# Design review: a nanobody against aspartate-semialdehyde dehydrogenase

Target, aspartate-semialdehyde dehydrogenase from Alphaproteobacteria: MNIWNFDLRSLAAASILILSACSAEPSKDAGSADETTPEQNGAAPSTGSDAAVQSDAVLAVDGEGLRLFNPTSGSASPIPFGRPQADVLAPLERMRGPAGQGVNQDCGAGPVEYASWPDGLSLVFQDGRFAGWGLDGRAAGALTTASGIGPGSTRAALDAVYGDVRVTRTSLGNEFSAGSFSGVLDGPNATSLITDMWAGTSCVAR

Starting nanobody, numbered sequentially along the chain: QVQLVESGGGLVQVGGSLRLSCVVSGSGPGRSGVGWYRQAPGKRREMVADINLFGFINYAGSVKGRFTISRDNAKKTSYLQMNNVKPEDTGVYYCRLASGTTYWGQGTQVTVSS

In silico complex, binder last:
Amino acid sequence: MNIWNFDLRSLAAASILILSACSAEPSKDAGSADETTPEQNGAAPSTGSDAAVQSDAVLAVDGEGLRLFNPTSGSASPIPFGRPQADVLAPLERMRGPAGQGVNQDCGAGPVEYASWPDGLSLVFQDGRFAGWGLDGRAAGALTTASGIGPGSTRAALDAVYGDVRVTRTSLGNEFSAGSFSGVLDGPNATSLITDMWAGTSCVAR
Amino acid sequence: QVQLVESGGGLVQVGGSLRLSCVVSGSGPGRSGVGWYRQAPGKRREMVADINLFGFINYAGSVKGRFTISRDNAKKTSYLQMNNVKPEDTGVYYCRLASGTTYWGQGTQVTVSS
């Protein structure tokens, strides 16, 4: 097809980012441009950073960590690998509820601590720092990259967003890499679905 | 086609132990997360334990500390070690392979008697 399809796809991608990012700017705290004033109408000074995680914030994954998008403010805040564990866990538990936590002694990268939620998000910590994330099939329809790629996305959708997708057969099945994150497809076809995704330290054994 | 076969169920006395196995066979999406579920008479099927692709484990509160999930990737087998069993552990135990398509085994009966 011609220019119309190209323009619509480009505009749709930009629109999605604009819609999620261009809402008002409440990533600053409970949402009014209040940076030093406490979340709850004049709270103590040491609490300023807590208000950066709004209850309406949207979590996304990417190859270098996590991101929080505030749909009201339109702002995006990175949570990169290497951040201290408590600085990642505390805001996420406020947003998502308590994580199940444990230790994986058999990780190929050495022992790790992990936190996981019933919706399929897992976080990996090593040496007290955020080291990786994983999404399993429970995250389908809920957790994605900023471009909307997640468990349940098709191979075709993955290829449309990432120009460097490589797929190989491994003991995991149809394993792919897409730049800085990796995953598994449930088959070899363009309609096949992503079942799992991860970045950073993953503990995936082959 | 992927097939899951549970085994190891049977009659066990209260306070006893039982080990369930789930063997995954066939051609399919490869290795994925594995979960154990159970269904007691007249109740909904409930999660008991799972281990995801990344090796991270979850337990239902009612079995935590008594049951242990494990897997042997080379044998494509998951295990559920049930210790200190209680009458409320009676039910049909199913293994589940969670990938793009959910696969279930046919189940194995566990009956806990006093």

Every structure and effect reported here came from a computed prediction of the complex, and none was measured.

## Step 1: F54V

Predicted binding deteriorated sharply with F54V. In the parent, the best design so far, this CDR2 phenylalanine lay against target G134, L135, W198 and V204, and its backbone hydrogen-bonded to target N104. Valine left no reliable pose, suggesting that a short, branched side chain could not replace the ring.

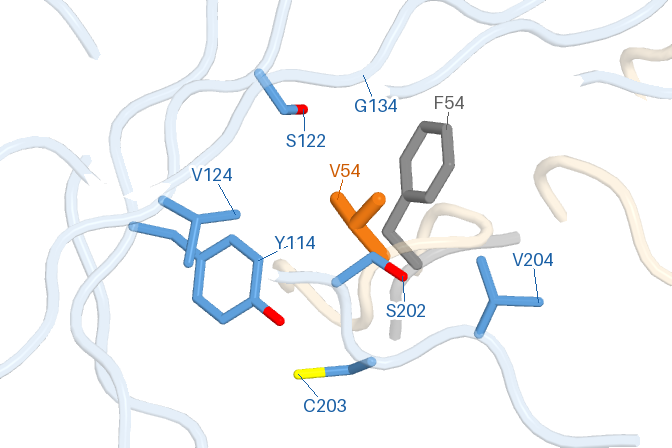
F54V near target G134 and V204, with the old side chain gray, the new one orange and target residues blue. Only one of the repeated predictions is pictured each time, with dashes for its possible hydrogen bonds; the text goes by what most predictions agree on, which may be fewer bonds.

## Step 2: R31T

The model suggested that R31T left affinity about where it was. In CDR1, R31 had hydrogen-bonded to the backbones of target S171 and A205, whereas threonine only grazed target L172. Binder N73 picked up a bond to the A205 backbone, perhaps compensating. The parent was kept.

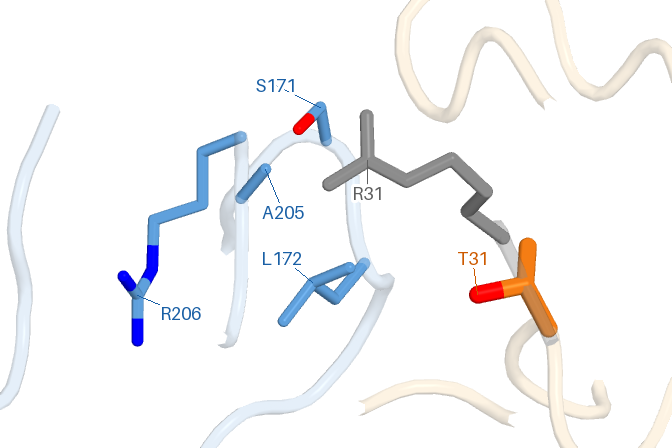
R31T beside target S171, L172 and A205.

## Step 3: P29I

The P29I variant was predicted to bind about as strongly as the parent and was not adopted. This CDR1 proline had only brushed target L172, G173, V184 and D186. Isoleucine made no lasting contact, and binder L53 came away from target W198, apparently at little cost.

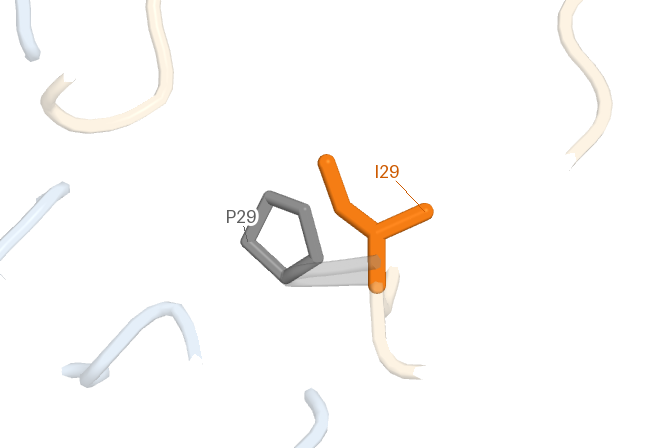
P29I, with the old binder overlaid on the new pose and no target residue near enough to draw.

## Step 4: L53R

According to the prediction, L53R made the binder no better or worse at holding the target. In CDR2, leucine had rested against target D196 and W198. Arginine gave up W198 but formed a salt bridge with D196, plausibly an even trade. Leucine stayed.

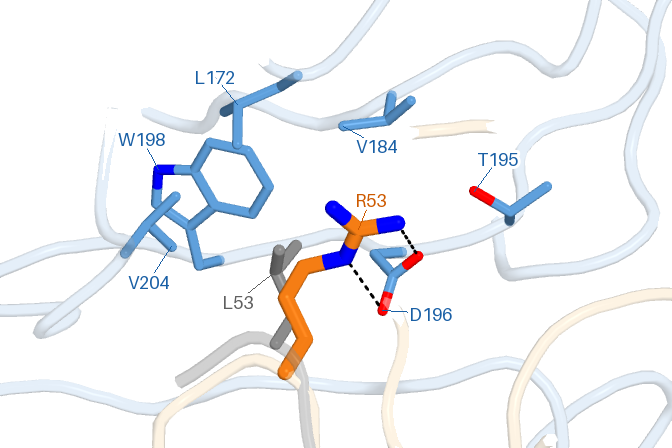
L53R near target D196 and W198.

## Step 5: N52K

The N52K mutation greatly reduced predicted affinity. Binder N52, in CDR2, had hydrogen-bonded to target S122, and with lysine the complex could not be modelled confidently. A long, positive side chain probably fitted poorly where a compact amide had sat.

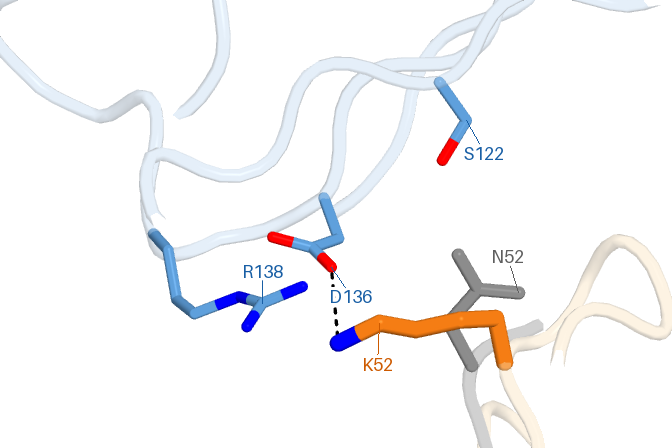
N52K with target S122, D136 and R138.

## Step 6: F56W

Relative to the parent, computed binding deteriorated with F56W. The CDR2 phenylalanine had nestled against target Y114, S122 and V124. Tryptophan kept only Y114 of these, while touching and hydrogen-bonding to target S116. Binder N52 and I57 lost their hydrogen bonds to target S122 and Y114, respectively, so the larger ring seemed to disturb its neighbours.

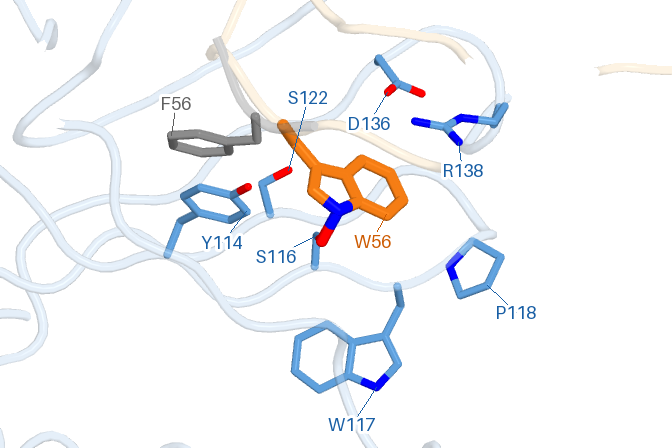
F56W beside target Y114, S116 and S122.

## Step 7: F54I

The model put affinity far lower after F54I. Where phenylalanine had covered the target patch around G134 and W198, isoleucine gave no trustworthy placement. Hydrophobic character alone appeared insufficient.

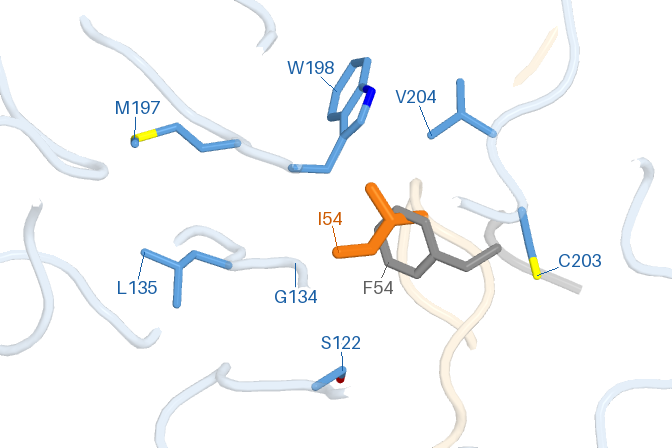
F54I near target G134, L135, W198 and V204.

## Step 8: F54T

The F54T variant was expected to bind much less strongly than the parent. No dependable pose emerged. Small and polar, threonine was presumably a poor substitute for a ring lying against target W198 and V204.

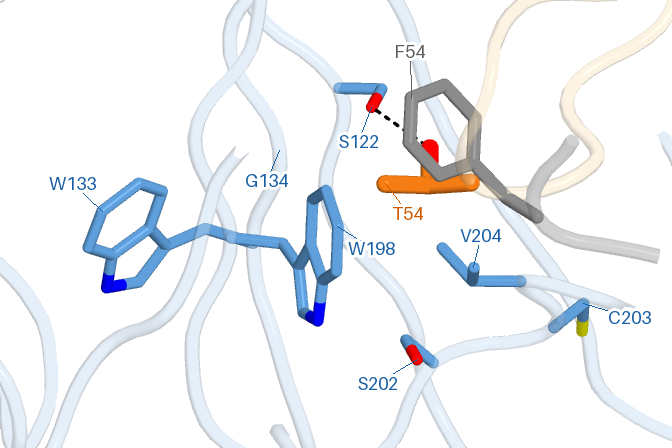
F54T with target G134, W198 and V204.

## Step 9: L53Y

According to the prediction, L53Y made the binder better at holding the target, and this variant became the parent. Tyrosine kept leucine's contacts with target D196 and W198 and also reached V204. As the pose shifted, binder F54 met target D136 and binder N58 hydrogen-bonded to target S116, while binder R31 lost its bond to target A205. A broad ring with a polar tip may have suited this partly acidic, partly hydrophobic surface.

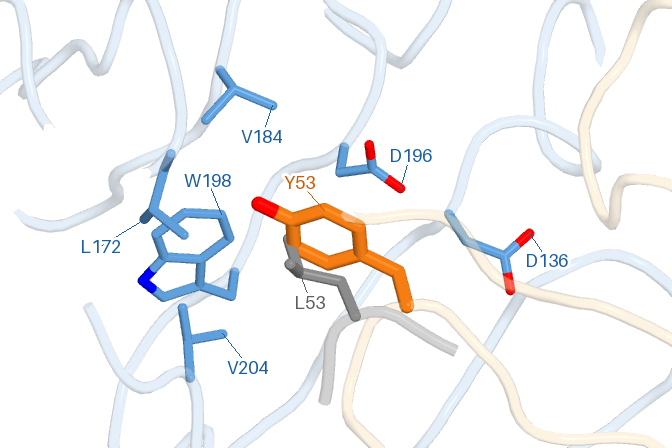
L53Y among target D196, W198 and V204.

## Step 10: F54I

On the L53Y parent, F54I again cut predicted affinity severely. The ring had been touching target G134, L135, D136, W198 and V204, and without it the binder's placement became uncertain. The neighbouring tyrosine evidently could not make up for the loss.

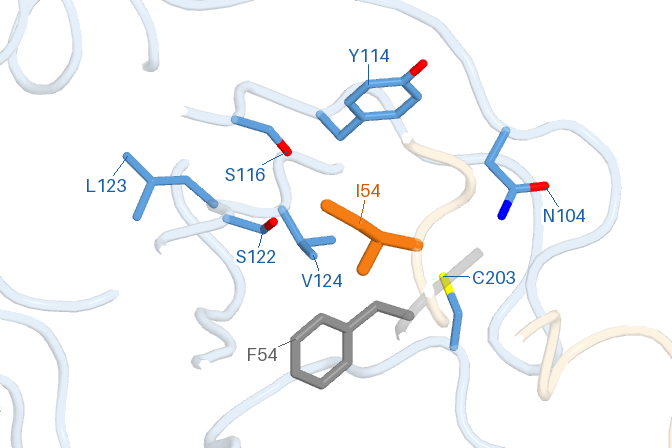
F54I with target N104, Y114, S122 and V124.

## Step 11: Y53T

Modelled binding weakened with Y53T. In a shifted pose, threonine stayed against target D196 and hydrogen-bonded to it, but lost tyrosine's contacts with W198 and V204. Neither that bond nor a new contact between binder R31 and target L172 seemed to repay the loss of the ring.

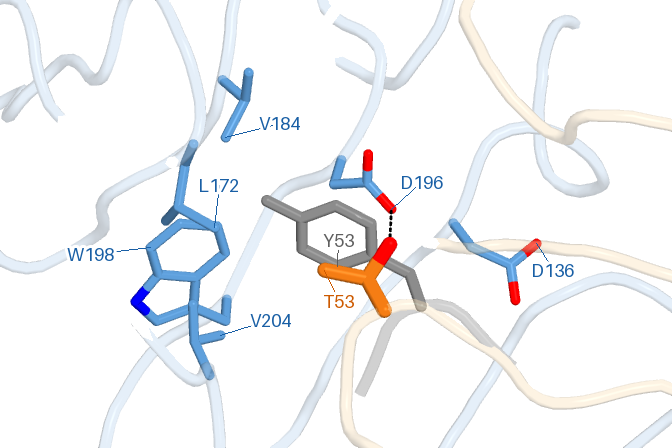
Y53T near target D196, W198 and V204.

## Step 12: F56I

The model suggested that F56I left affinity far lower than before. In this parent, binder F56 lay against target N104, Y114, S122, V124 and C203. Isoleucine produced no convincing complex, possibly because it lacked the flat face needed to span them.

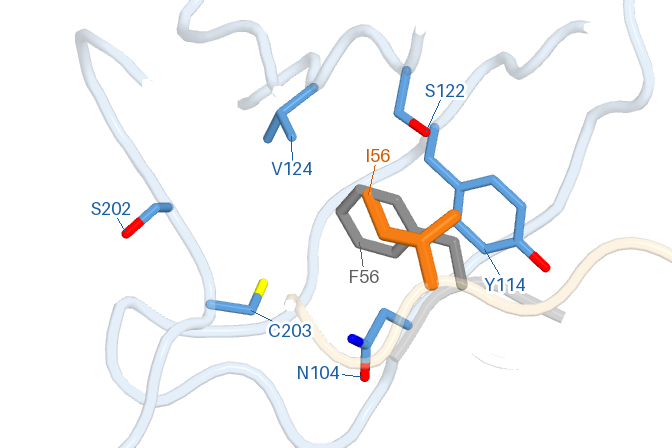
F56I among target N104, Y114, V124 and C203.

## Step 13: F56V

The F56V variant was predicted to bind far less strongly than the parent. With valine replacing the ring beside target Y114 and V124, the pose was again unreliable, consistent with a site that needed more reach than either branched residue offered.

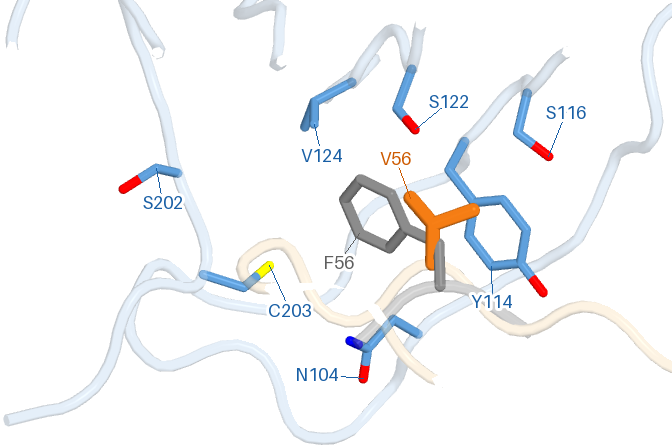
F56V beside target Y114, S122 and V124.

## Step 14: S32R

In the prediction, S32R improved the binder's hold on the target, and it was carried forward with L53Y. Neither serine nor arginine made steady target contact from this CDR1 position. The pose shifted, the backbone of binder G55 gained a hydrogen bond to target N104, and binder N58 lost its bond to target S116. These contacts did not clearly explain the gain.

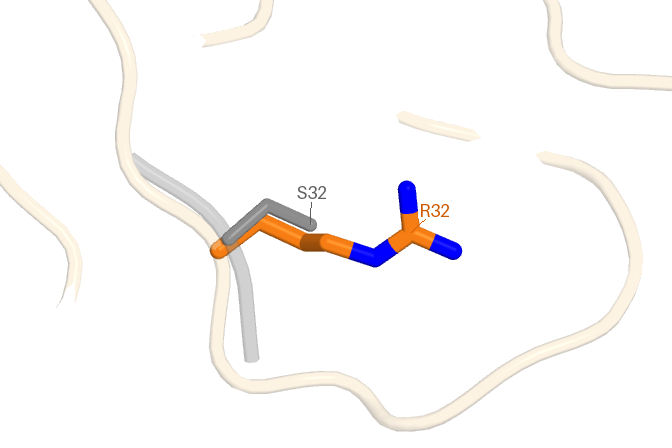
S32R, with no target residue close enough to show.

## Step 15: Y53M

The Y53M mutation reduced computed affinity steeply. Methionine retained target D196, W198 and V204 and added L172, but the pose moved. Binder F54 left target D136, binder N58 left target G100, and the backbone hydrogen bond to target N104 passed from binder G55 to F54. Tyrosine's rigid ring may have positioned CDR2 in a way that a flexible chain could not.

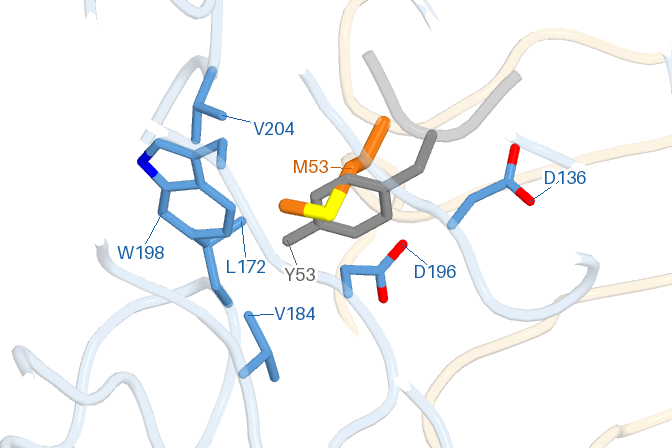
Y53M with target L172, D196, W198 and V204.

## Step 16: G100A

Predicted binding improved with G100A in the binder's CDR3, and the mutation joined the parent. Like glycine, alanine formed a backbone-to-backbone hydrogen bond with target G137, and elsewhere binder N58 regained its bond to target S116. Since alanine gained no new partner, it may have helped by restricting the loop's flexibility.

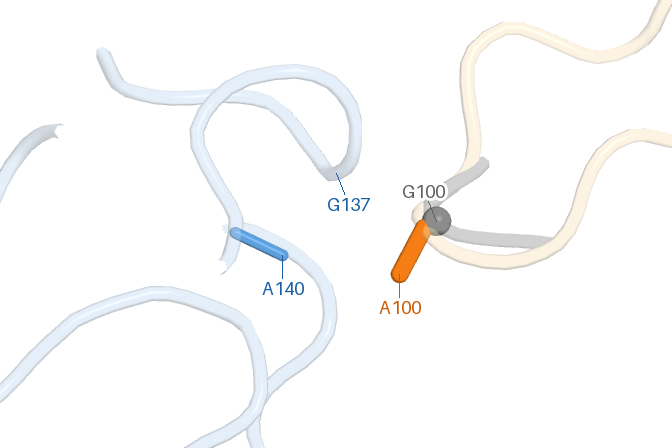
Binder G100A near target G137 and A140.

## Step 17: Y53M

On the parent carrying A100, the model suggested that Y53M lowered affinity, so tyrosine stayed. Methionine again added target L172 to tyrosine's partners and shifted the pose. Binder A98 gained a backbone hydrogen bond with target G137, but binder F54 and F56 lost contact with target D136 and N104, respectively. Once more, the cost appeared to fall on neighbouring CDR2 residues.

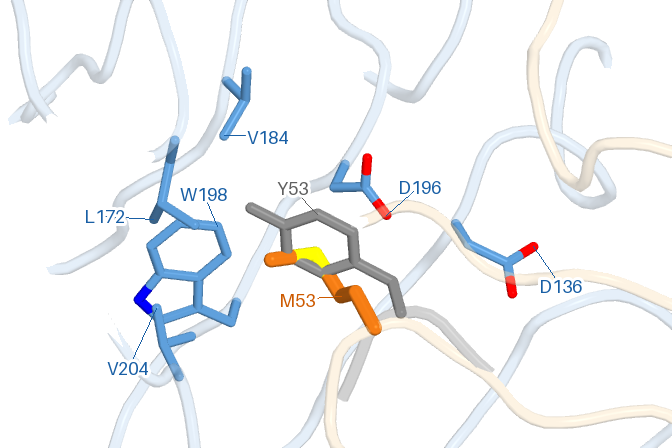
Y53M beside target D136, L172, D196 and W198.

## The best design

S32R+L53Y+G100A was the best design, with a confidently modelled interface and far better predicted binding than the start.

Its sequence: QVQLVESGGGLVQVGGSLRLSCVVSGSGPGRRGVGWYRQAPGKRREMVADINYFGFINYAGSVKGRFTISRDNAKKTSYLQMNNVKPEDTGVYYCRLASATTYWGQGTQVTVSS

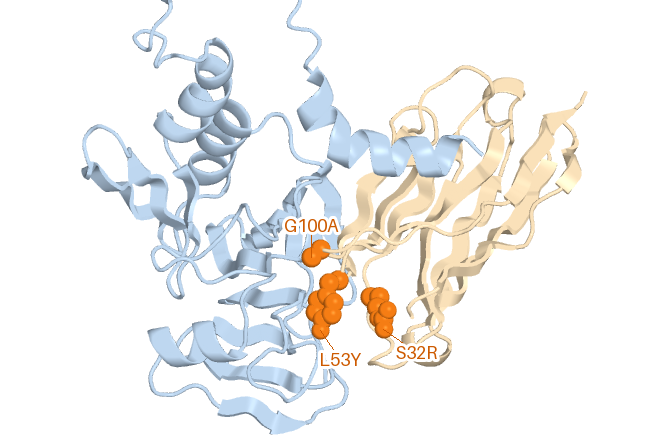
The whole final complex, with the target pale blue, the binder pale orange and side chains that differ from the start as orange spheres.

## What this target wants from a binder

The predictions favored an interface carried by three aromatic residues in the binder's CDR2. Y53 covered target D196, W198 and V204; F54 lay against target G134 through D136, W198 and V204; and F56 occupied the target surface around Y114 and V124. Tyrosine was the best residue tried at 53, and phenylalanine at 54 and 56.

Polar contacts surrounded these rings. Binder D50 formed a salt bridge with target R138, while binder N52, N58 and the I57 backbone hydrogen-bonded to target S122, S116 and Y114, respectively. Of these binder positions only 52 was varied, and its small amide was preferred. Outside CDR2, the models favored binder A100 and R32, probably for indirect reasons, and tolerated the mutations tried at 29 and 31.

The predictions argued against small or branched replacements for the rings at binder 54 and 56, tryptophan at 56, lysine at 52, and threonine or methionine in place of Y53. A new contact at the mutated residue was a poor guide unless the rest of CDR2 was also considered.